# Side-chain preferences at a nanobody interface with a PqqD family protein

The surface that this nanobody covers on its target, a PqqD family protein from Oscillospiraceae, comprises an exposed strand, two helical stretches and adjoining loops. It mixes aromatic and aliphatic side chains with charged ones. All structures and outcomes here are computed, and none has been measured in the laboratory.

Target sequence: MTRRERRSRNYLEFIPLRDPGLPWREREPGLVTLTAAHRGFFNRVAQRCFGRPAASRIDLDRQGSFVWLQIDGARPVGEIGALLEARFGEEAAPLYPRLVRFIELLREYRFIRWNTE

Starting nanobody: QVQLVESGGGMVQPGGSLRLSCAASGFTDNDGFMSWVRRAPGKGPEWVSVISPDGSLKSYADSVEGRFTISRDNAKNTLYLQMNSLKPEDTALYYCARMPPPKDDGGRDYWGQGTQVTVSS

Co-folded model of the target and the binder:
């Protein structure tokens, strides 16, 4: 019992932290654009295609933008979920499966990391 | 058997619109980024747009931003590209591609056969 047991921690207790080296801005109130260079799929694009994306601008949707704005390095995922539900209600359903998947996506592409306990 | 099949290409005048589709089959999950890539005559492949597995992240090449919209319907395993305000320089063979998530370093890219878009008077 090794890797599986170590991963049994409650995901909602993890605290995400934005990568401080990742530029971002609100392109409109409540809508976030990240500027990412050569992370994950952008490296694959650079290997396969010429004319690499000049700005590497990544537009988050409304709910993704809200989540991003709540990531402060202190709020656990569960608290972010509560704020997301309070803001969007039924539009956020199913709340935690979608939130967890989105946070995992951000982490896989190194836009965020875990703030260690 | 994994397969990506593009459709919706054709001939259109400048300023026109087309909607491309990419039907995906044989994948057991929806965890890949999906992309549109185009190849103009005499040129190598040019990245056009990408969408995250859940649709929450989208990105576009500068040359198409504001004119093209990427979307996906995971229930139908279909990727779309809505192309508006088409220009002659958009003439190309448009490919659908699926790229594995970053955690799968040895993962394989999958490509369709492409659909031709021709913008001409």
């Amino acid at each position: 019992m090794t890797r599986r047991e170590r991963r049994s921690r409650n995901y909602l207790e993890f605290i995400p932290l934005r990568d401080p080296g990742l530029p971002w801005r609100e392109r409109e109130p409540g809508l976030v654009t990240l500027t990412a260079a050569h992370r994950g799929f952008f490296n694959r694009v650079a290997q396969r295609c010429f004319g690499r994306p000049a700005a590497s601008r990544i537009d988050l949707d409304r709910q993704g933008s809200f989540v991003w704005l709540q990531i402060d390095g202190a709020r656990p995922v569960g608290e972010i979920g509560a704020l997301l539900e309070a803001r969007f209600g039924e539009e956020a359903a199913p709340l935690y499966p979608r939130l967890v998947r989105f946070i995992e996506l951000l982490r896989e592409y190194r836009f965020i990391r875990w703030n260690t306990e | 058997q994994v397969q990506l099949v593009e459709s919706g290409g054709g001939m259109v005048q400048p300023g026109g619109s087309l909607r491309l589709s990419c039907a995906a089959s044989g994948f057991t999950d929806n965890d890949g980024f999906m992309s549109w890539v185009r190849r103009a005559p005499g040129k190598g492949p040019e990245w056009v747009s990408v969408i995250s597995p859940d649709g929450s992240l989208k990105s576009y090449a500068d040359s198409v931003e504001g004119r093209f919209t990427i979307s996906r319907d995971n229930a139908k395993n279909t990727l779309y590209l809505q192309m508006n305000s088409l220009k002659p320089e958009d003439t190309a063979l448009y490919y659908c591609a699926r790229m594995p998530p970053p955690k799968d370093d040895g993962g394989r890219d999958y490509w369709g056969q492409g659909t031709q878009v021709t913008v001409s008077s």

Residues are numbered sequentially along each chain, not by an antibody scheme. Every mutation is in the binder, and each mutant is compared with the reference, meaning the best design up to that point.

## CDR3 and the target's arginines

The first mutant has valine in place of Gly107 and glycine in place of Asp109, both in CDR3. Gly107 only grazes target Arg44, whereas Asp109 forms salt bridges with target Arg44 and Arg48. The pair is predicted to weaken binding. Neither new residue holds a steady contact, and the binder shifts, bringing its Trp47 against target Phe42 and Phe50 and its Met99 against Phe50. The lost salt bridges are a likely cause, although the two mutations are not separated.

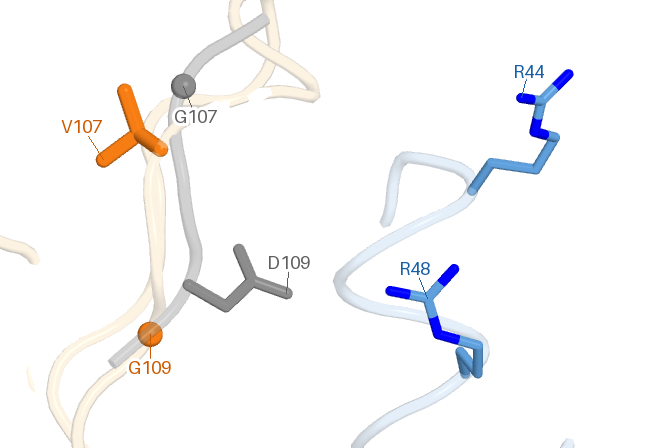
Glycine in place of Asp109 and valine in place of Gly107 near target Arg44 and Arg48, with old side chains gray, new ones orange and target residues blue. The close-ups each come from a single predicted structure, whose polar contacts are dashed; the text goes by what most predictions agree on, which may be fewer bonds.

## The strand edge, its hydrophobic patch and the CDR3 loop

In CDR2, the next mutant carries asparagine in place of Ser56 and methionine in place of Ser59. Ser56 pairs its backbone with target Asp61 and rests on Phe102, while Ser59 hydrogen-bonds to the backbone of target Arg57 and lies against Ile58. This mutant is expected to be a much weaker binder. It has no reliable modelled pose, so its contacts are unknown. One possibility is that a long methionine cannot fit where serine bonds to the strand, but the asparagine may also contribute.

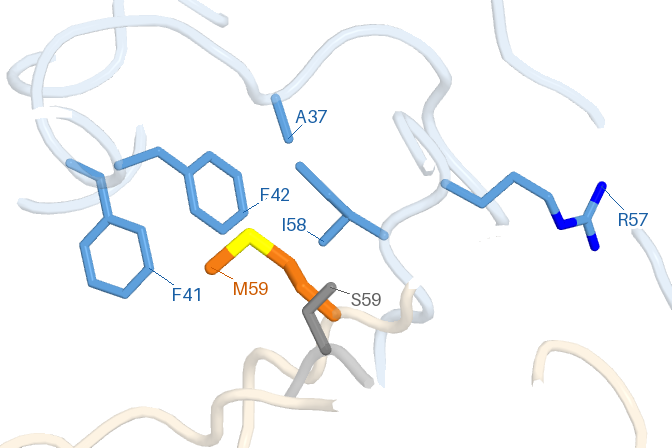
Methionine in place of Ser59, with target Phe41, Phe42, Arg57 and Ile58.

Isoleucine in place of Asp105 alters a CDR3 residue that has only marginal contact with target Arg44. The mutant comes out far behind in the prediction and cannot be placed on the target with confidence. So slight a contact does not explain the loss; a branched, hydrophobic residue may instead disturb the shape of the loop.

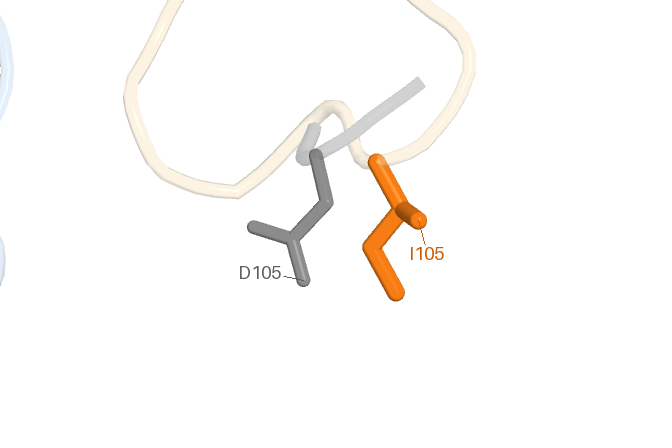
Isoleucine in place of Asp105, laid onto the reference pose, with no target residue close enough to draw.

Methionine in place of Leu57 changes the CDR2 side chain that sits against target Ile58, Phe102 and Leu105. The mutation is predicted to strengthen binding, and the mutant becomes the reference. Methionine keeps those partners and also reaches target Leu60 and Leu106, while the pose adjusts and binder Val50 meets target Phe42. Its longer, unbranched chain probably extends further into the hydrophobic patch between strand and helix.

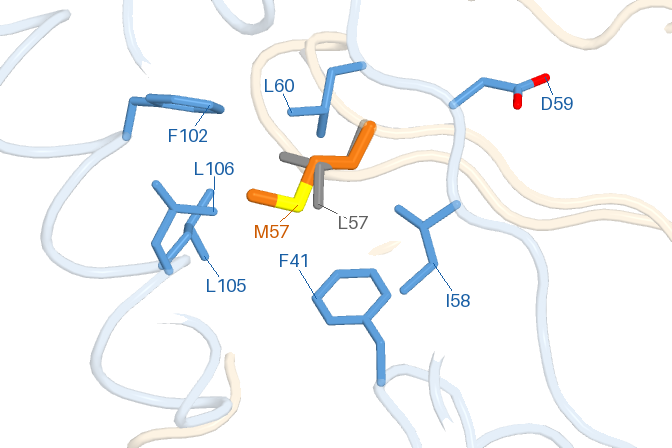
Methionine in place of Leu57, among target Ile58, Leu60, Phe102, Leu105 and Leu106.

Back in CDR3, glycine in place of Asp105 is combined with lysine in place of Gly107. In the current reference, Asp105 brushes target Arg44 and the backbone of Gly107 hydrogen-bonds to it. Predicted binding is essentially unchanged, and neither mutation is kept. The new residues make no lasting contact, which suggests that both the aspartate and the backbone bond are dispensable. The earlier loss at position 105 may therefore owe more to introducing isoleucine than to removing aspartate.

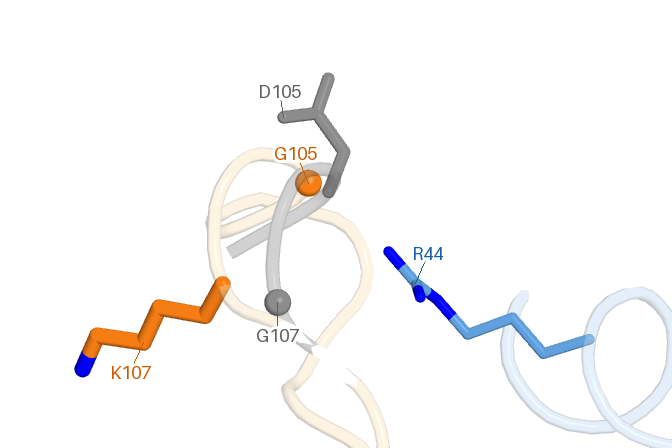
Glycine in place of Asp105 and lysine in place of Gly107, near target Arg44.

Another mutant pairs methionine in place of Lys58, in CDR2, with serine in place of Lys103, in CDR3. Lys58 shares a backbone hydrogen bond with target Asp59, and Lys103 now scarcely reaches target Glu108. The combination is computed to be favorable, and both mutations pass into the reference. Met58 retains the backbone bond and leans on target Asp61, while Ser103 remains at the fringe of Glu108. Elsewhere, binder Glu46, Trp47 and Val50 gain contacts with target Phe50, Phe42 and Phe41, respectively. This closer seating may explain the gain, which cannot be assigned to either mutation alone.

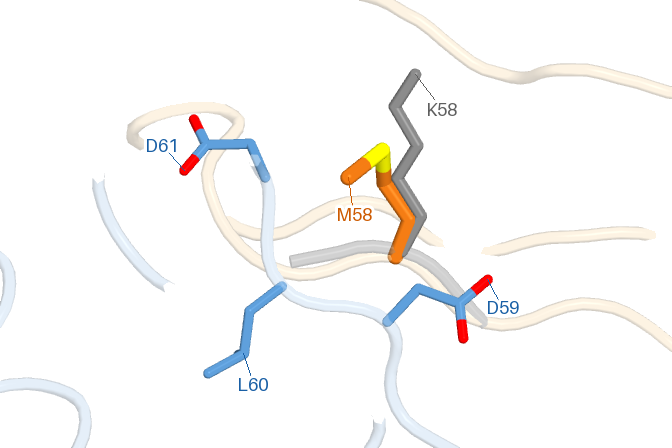
Methionine in place of Lys58, beside target Asp59, Leu60 and Asp61.

## CDR1 and CDR2 against the target's aromatic residues

Asparagine in place of Phe33, in CDR1, comes together with lysine in place of Met58, which restores the starting residue. Phe33 lies against target Phe41 and Tyr109, and Met58 contacts target Asp59 and Asp61. The mutant comes out ahead in the prediction and takes over as the reference. Asn33 still touches Phe41 and adds hydrogen bonds to its backbone and to Tyr109, while Lys58 keeps only the backbone bond to Asp59. Binder Pro53, Met57 and Ser59 gain packing with target Leu105, Tyr109 and Ile58, respectively, although binder Glu46 leaves target Phe50. A small amide plausibly satisfies polar groups that a phenyl ring can only cover, but the change at position 58 may share the credit.

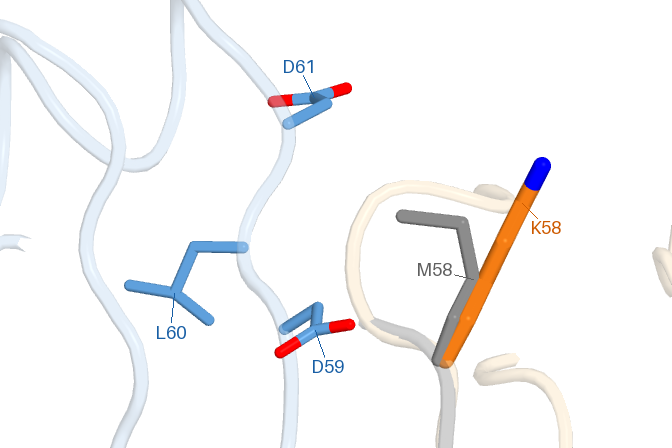
Lysine in place of Met58, beside target Asp59, Leu60 and Asp61.

Glutamine in place of Asn33 lengthens the amide side chain that bonds to target Phe41 and Tyr109. The prediction puts this mutant level with the reference, so asparagine stays. Glutamine preserves the hydrogen bond to the Phe41 backbone but gives up the other contacts, suggesting that this bond is the important one.

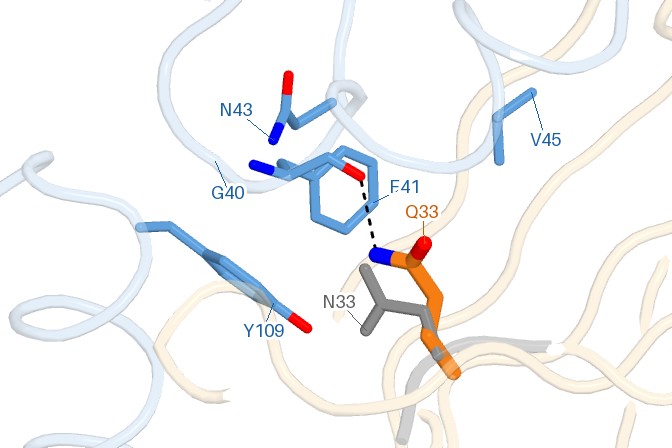
Glutamine in place of Asn33, with target Gly40, Phe41, Asn43 and Tyr109.

Tyrosine in place of Asn33 sets an aromatic ring at the same site between target Phe41 and Tyr109. It is predicted to diminish binding. Tyrosine contacts both residues and hydrogen-bonds to Tyr109, but the bond to the Phe41 backbone disappears, and binder Pro102 parts from target Gly40. Ring packing apparently does not compensate for an amide bonded to the target's main chain.

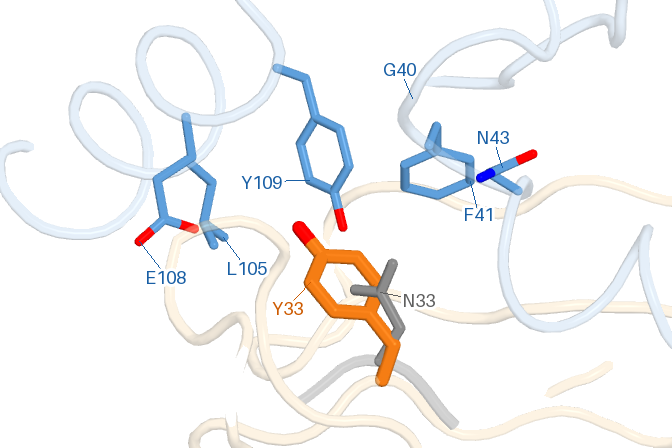
Tyrosine in place of Asn33, with target Gly40, Phe41, Leu105 and Tyr109.

Arginine in place of Ser56 enlarges the CDR2 residue that pairs with the backbone of target Asp61 and touches Phe102. The computed effect is neutral, and serine is retained. Arginine keeps both contacts and adds packing and a salt bridge with target Asp61, plus a hydrogen bond to target Gln63. It also approaches the positive charge of target Arg98, which may cancel these gains.

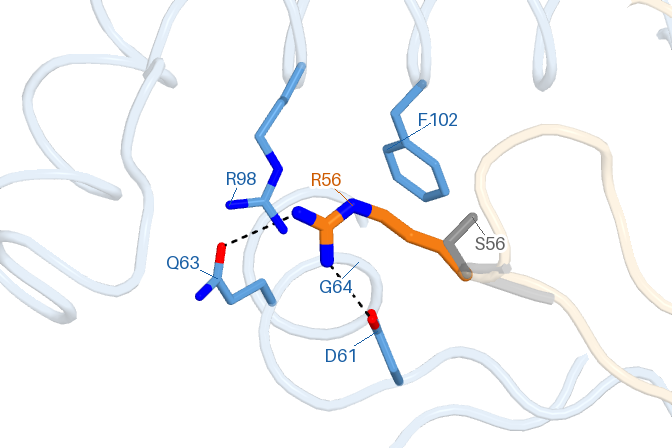
Arginine in place of Ser56, with target Asp61, Gln63, Arg98 and Phe102.

The next mutant has tryptophan in place of Asn33 and glutamate in place of Gly107. The asparagine hydrogen-bonds to target Phe41 and Tyr109, and the glycine backbone to target Arg44. The result is expected to be a weaker binder. Like tyrosine, tryptophan touches both aromatic residues and bonds to Tyr109 but misses the Phe41 backbone. Glu107 finds no stable partner, and binder Met57 loses its contacts with target Phe41 and Tyr109. Crowding by the indole is a reasonable explanation, though the glutamate cannot be excluded.

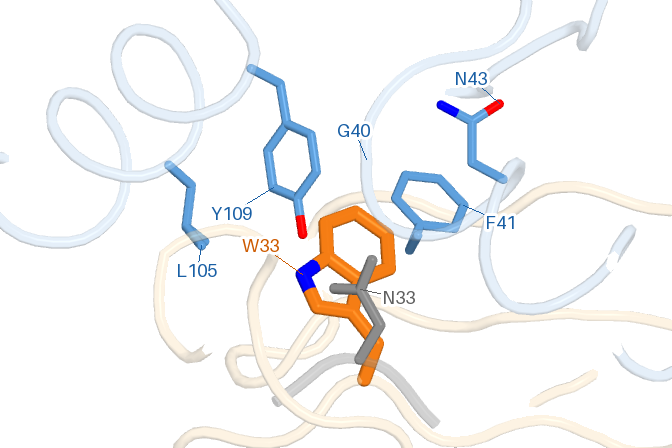
Tryptophan in place of Asn33, with target Gly40, Phe41, Leu105 and Tyr109.

## The charged rim of the helix

Arginine in place of Ser103 returns a positive charge to a CDR3 position that only skims target Glu108. Predicted binding hardly moves, and the reference stands. The arginine forms a salt bridge with Glu108 but also lies near target Arg101, so attraction and repulsion may roughly balance.

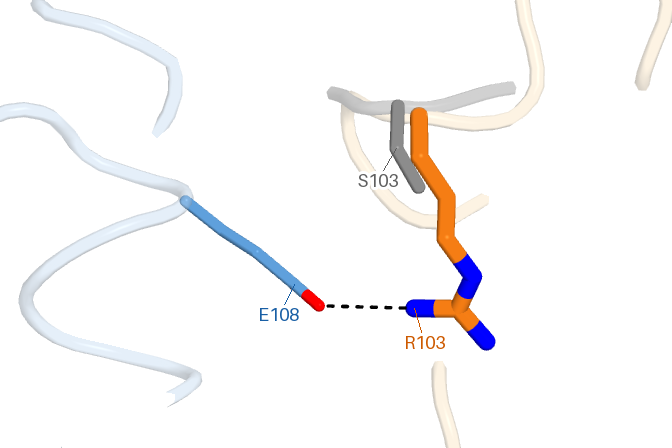
Arginine in place of Ser103, beside target Glu108.

In CDR1, aspartate in place of Asn30 adds a negative charge where the binder has only a glancing contact with target Arg101. The mutant ties with the reference in the prediction and is not carried forward. Asp30 makes a backbone hydrogen bond to Arg101 but no salt bridge, and such a peripheral bond probably adds little.

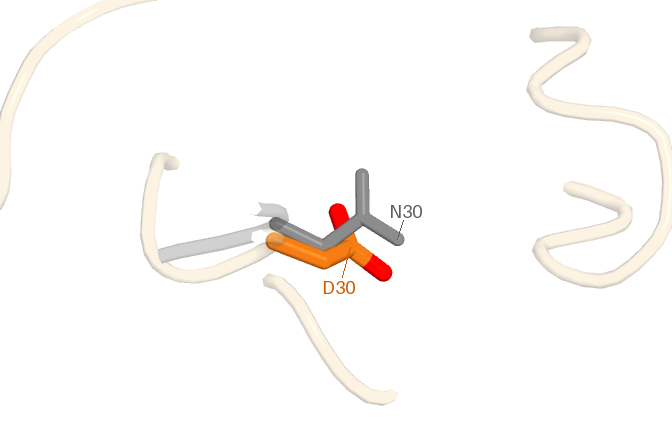
Aspartate in place of Asn30, with no target residue near enough to be shown.

Its neighbor in the binder, Asp31, forms a salt bridge with target Arg101. Glutamate in place of Asp31 is computed to make no appreciable difference, leaving the reference as it is. The bridge persists, presumably because the flexible arginine accommodates either length of acid.

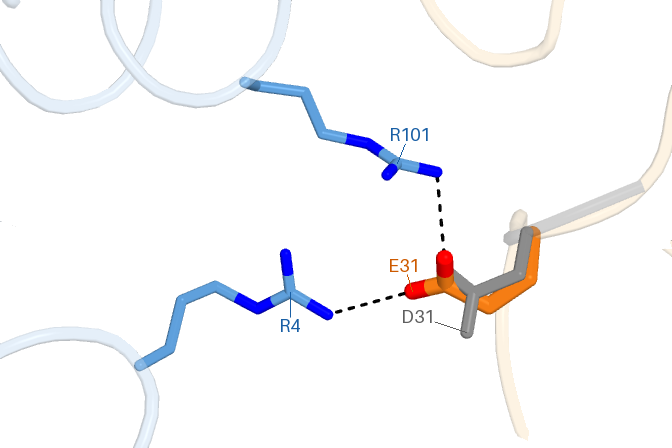
Glutamate in place of Asp31, with target Arg4 and Arg101.

Asparagine in place of Asp31 removes the charge from that same bridge while preserving the side chain's shape. This mutant is expected to bind about as well as the reference, which keeps its aspartate. Asn31 is left with only faint contact to target Arg101. The bridge thus seems to contribute little, as is common for ion pairs exposed to water.

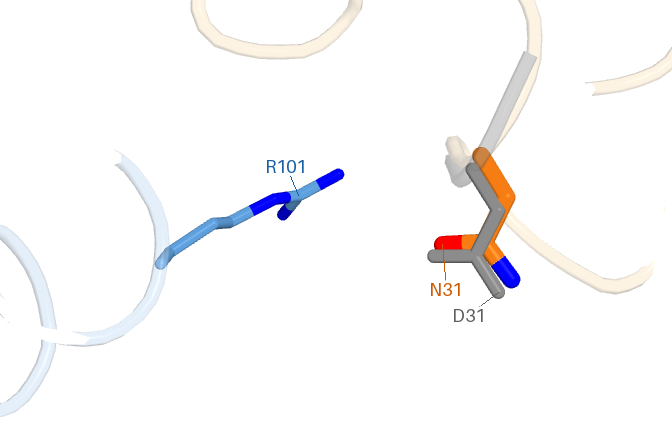
Asparagine in place of Asp31, near target Arg101.

## Around target Val45

Glutamate in place of Ser35, in CDR1, is combined with arginine in place of Ser56. Ser35 hardly reaches target Val45, while Ser56 contacts target Asp61 and Phe102. The prediction shows no clear change, and neither mutation is adopted. Glu35 settles against Val45, and Arg56 again engages target Asp61, Gln63 and Phe102 close to Arg98. Since the arginine alone is neutral, the glutamate appears to add little, perhaps because a hydrophobic neighbor offers nothing to its charge.

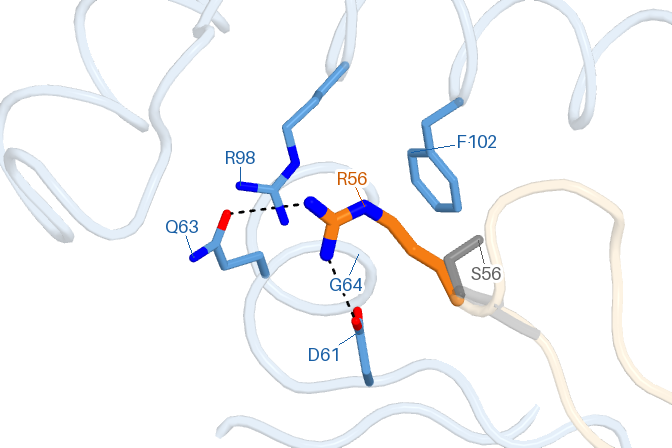
Arginine in place of Ser56 in the double mutant, with target Asp61, Gln63, Arg98 and Phe102.

Phenylalanine in place of Asn33 is paired with leucine in place of Met99, in CDR3. Asn33 bonds to target Phe41 and Tyr109, and Met99 lies across target Asn43 and Val45. Together the mutations are computed to be unfavorable. Phe33 touches both aromatic residues without hydrogen bonding, and Leu99 reaches only Val45. Binder Asp54 also loses target Leu105, and binder Met57 loses target Phe41 and Tyr109. The outcome agrees with those of the other rings at position 33, although the leucine may bear part of the cost.

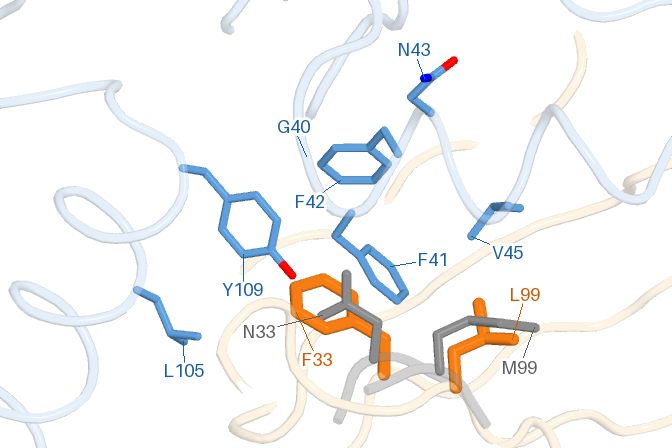
Phenylalanine in place of Asn33 and leucine in place of Met99, with target Phe41, Asn43, Val45 and Tyr109.

## The interface as a whole

The best design has asparagine in place of Phe33, methionine in place of Leu57 and serine in place of Lys103. Its interface is modelled with confidence, and it is expected to be a much stronger binder than the starting nanobody.

Final sequence: QVQLVESGGGMVQPGGSLRLSCAASGFTDNDGNMSWVRRAPGKGPEWVSVISPDGSMKSYADSVEGRFTISRDNAKNTLYLQMNSLKPEDTALYYCARMPPPSDDGGRDYWGQGTQVTVSS

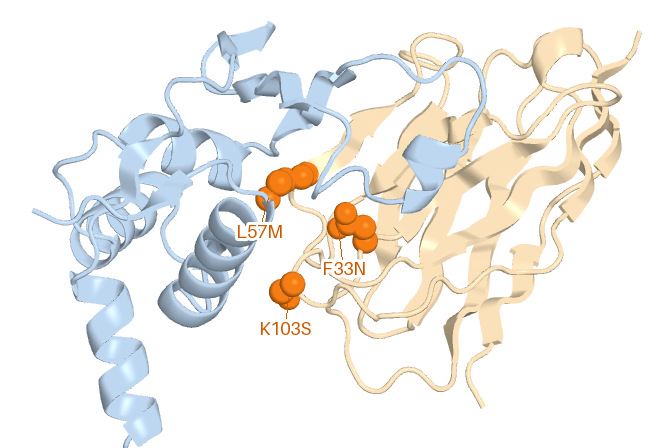
The whole final complex, with the target pale blue, the binder pale orange and the side chains that differ from the start as orange spheres.

The predictions favor a binder whose CDR2 hydrogen-bonds along the target's backbone at Arg57, Asp59 and Asp61, and whose position 57 sends a long, flexible hydrophobic side chain into the patch around target Ile58, Leu60, Phe102, Leu105 and Leu106. At binder position 33 they favor an amide, asparagine or glutamine, that bonds to the backbone of target Phe41. On the less direct evidence of double mutants, they also support keeping the binder's small, polar Ser59 and its acidic Asp109, which faces target Arg44 and Arg48.

The choices to avoid, according to the same predictions, are aromatic rings at binder position 33 and isoleucine at position 105. Salt bridges at the rim, from binder positions 31, 56 or 103, can be present or absent with little effect on predicted binding.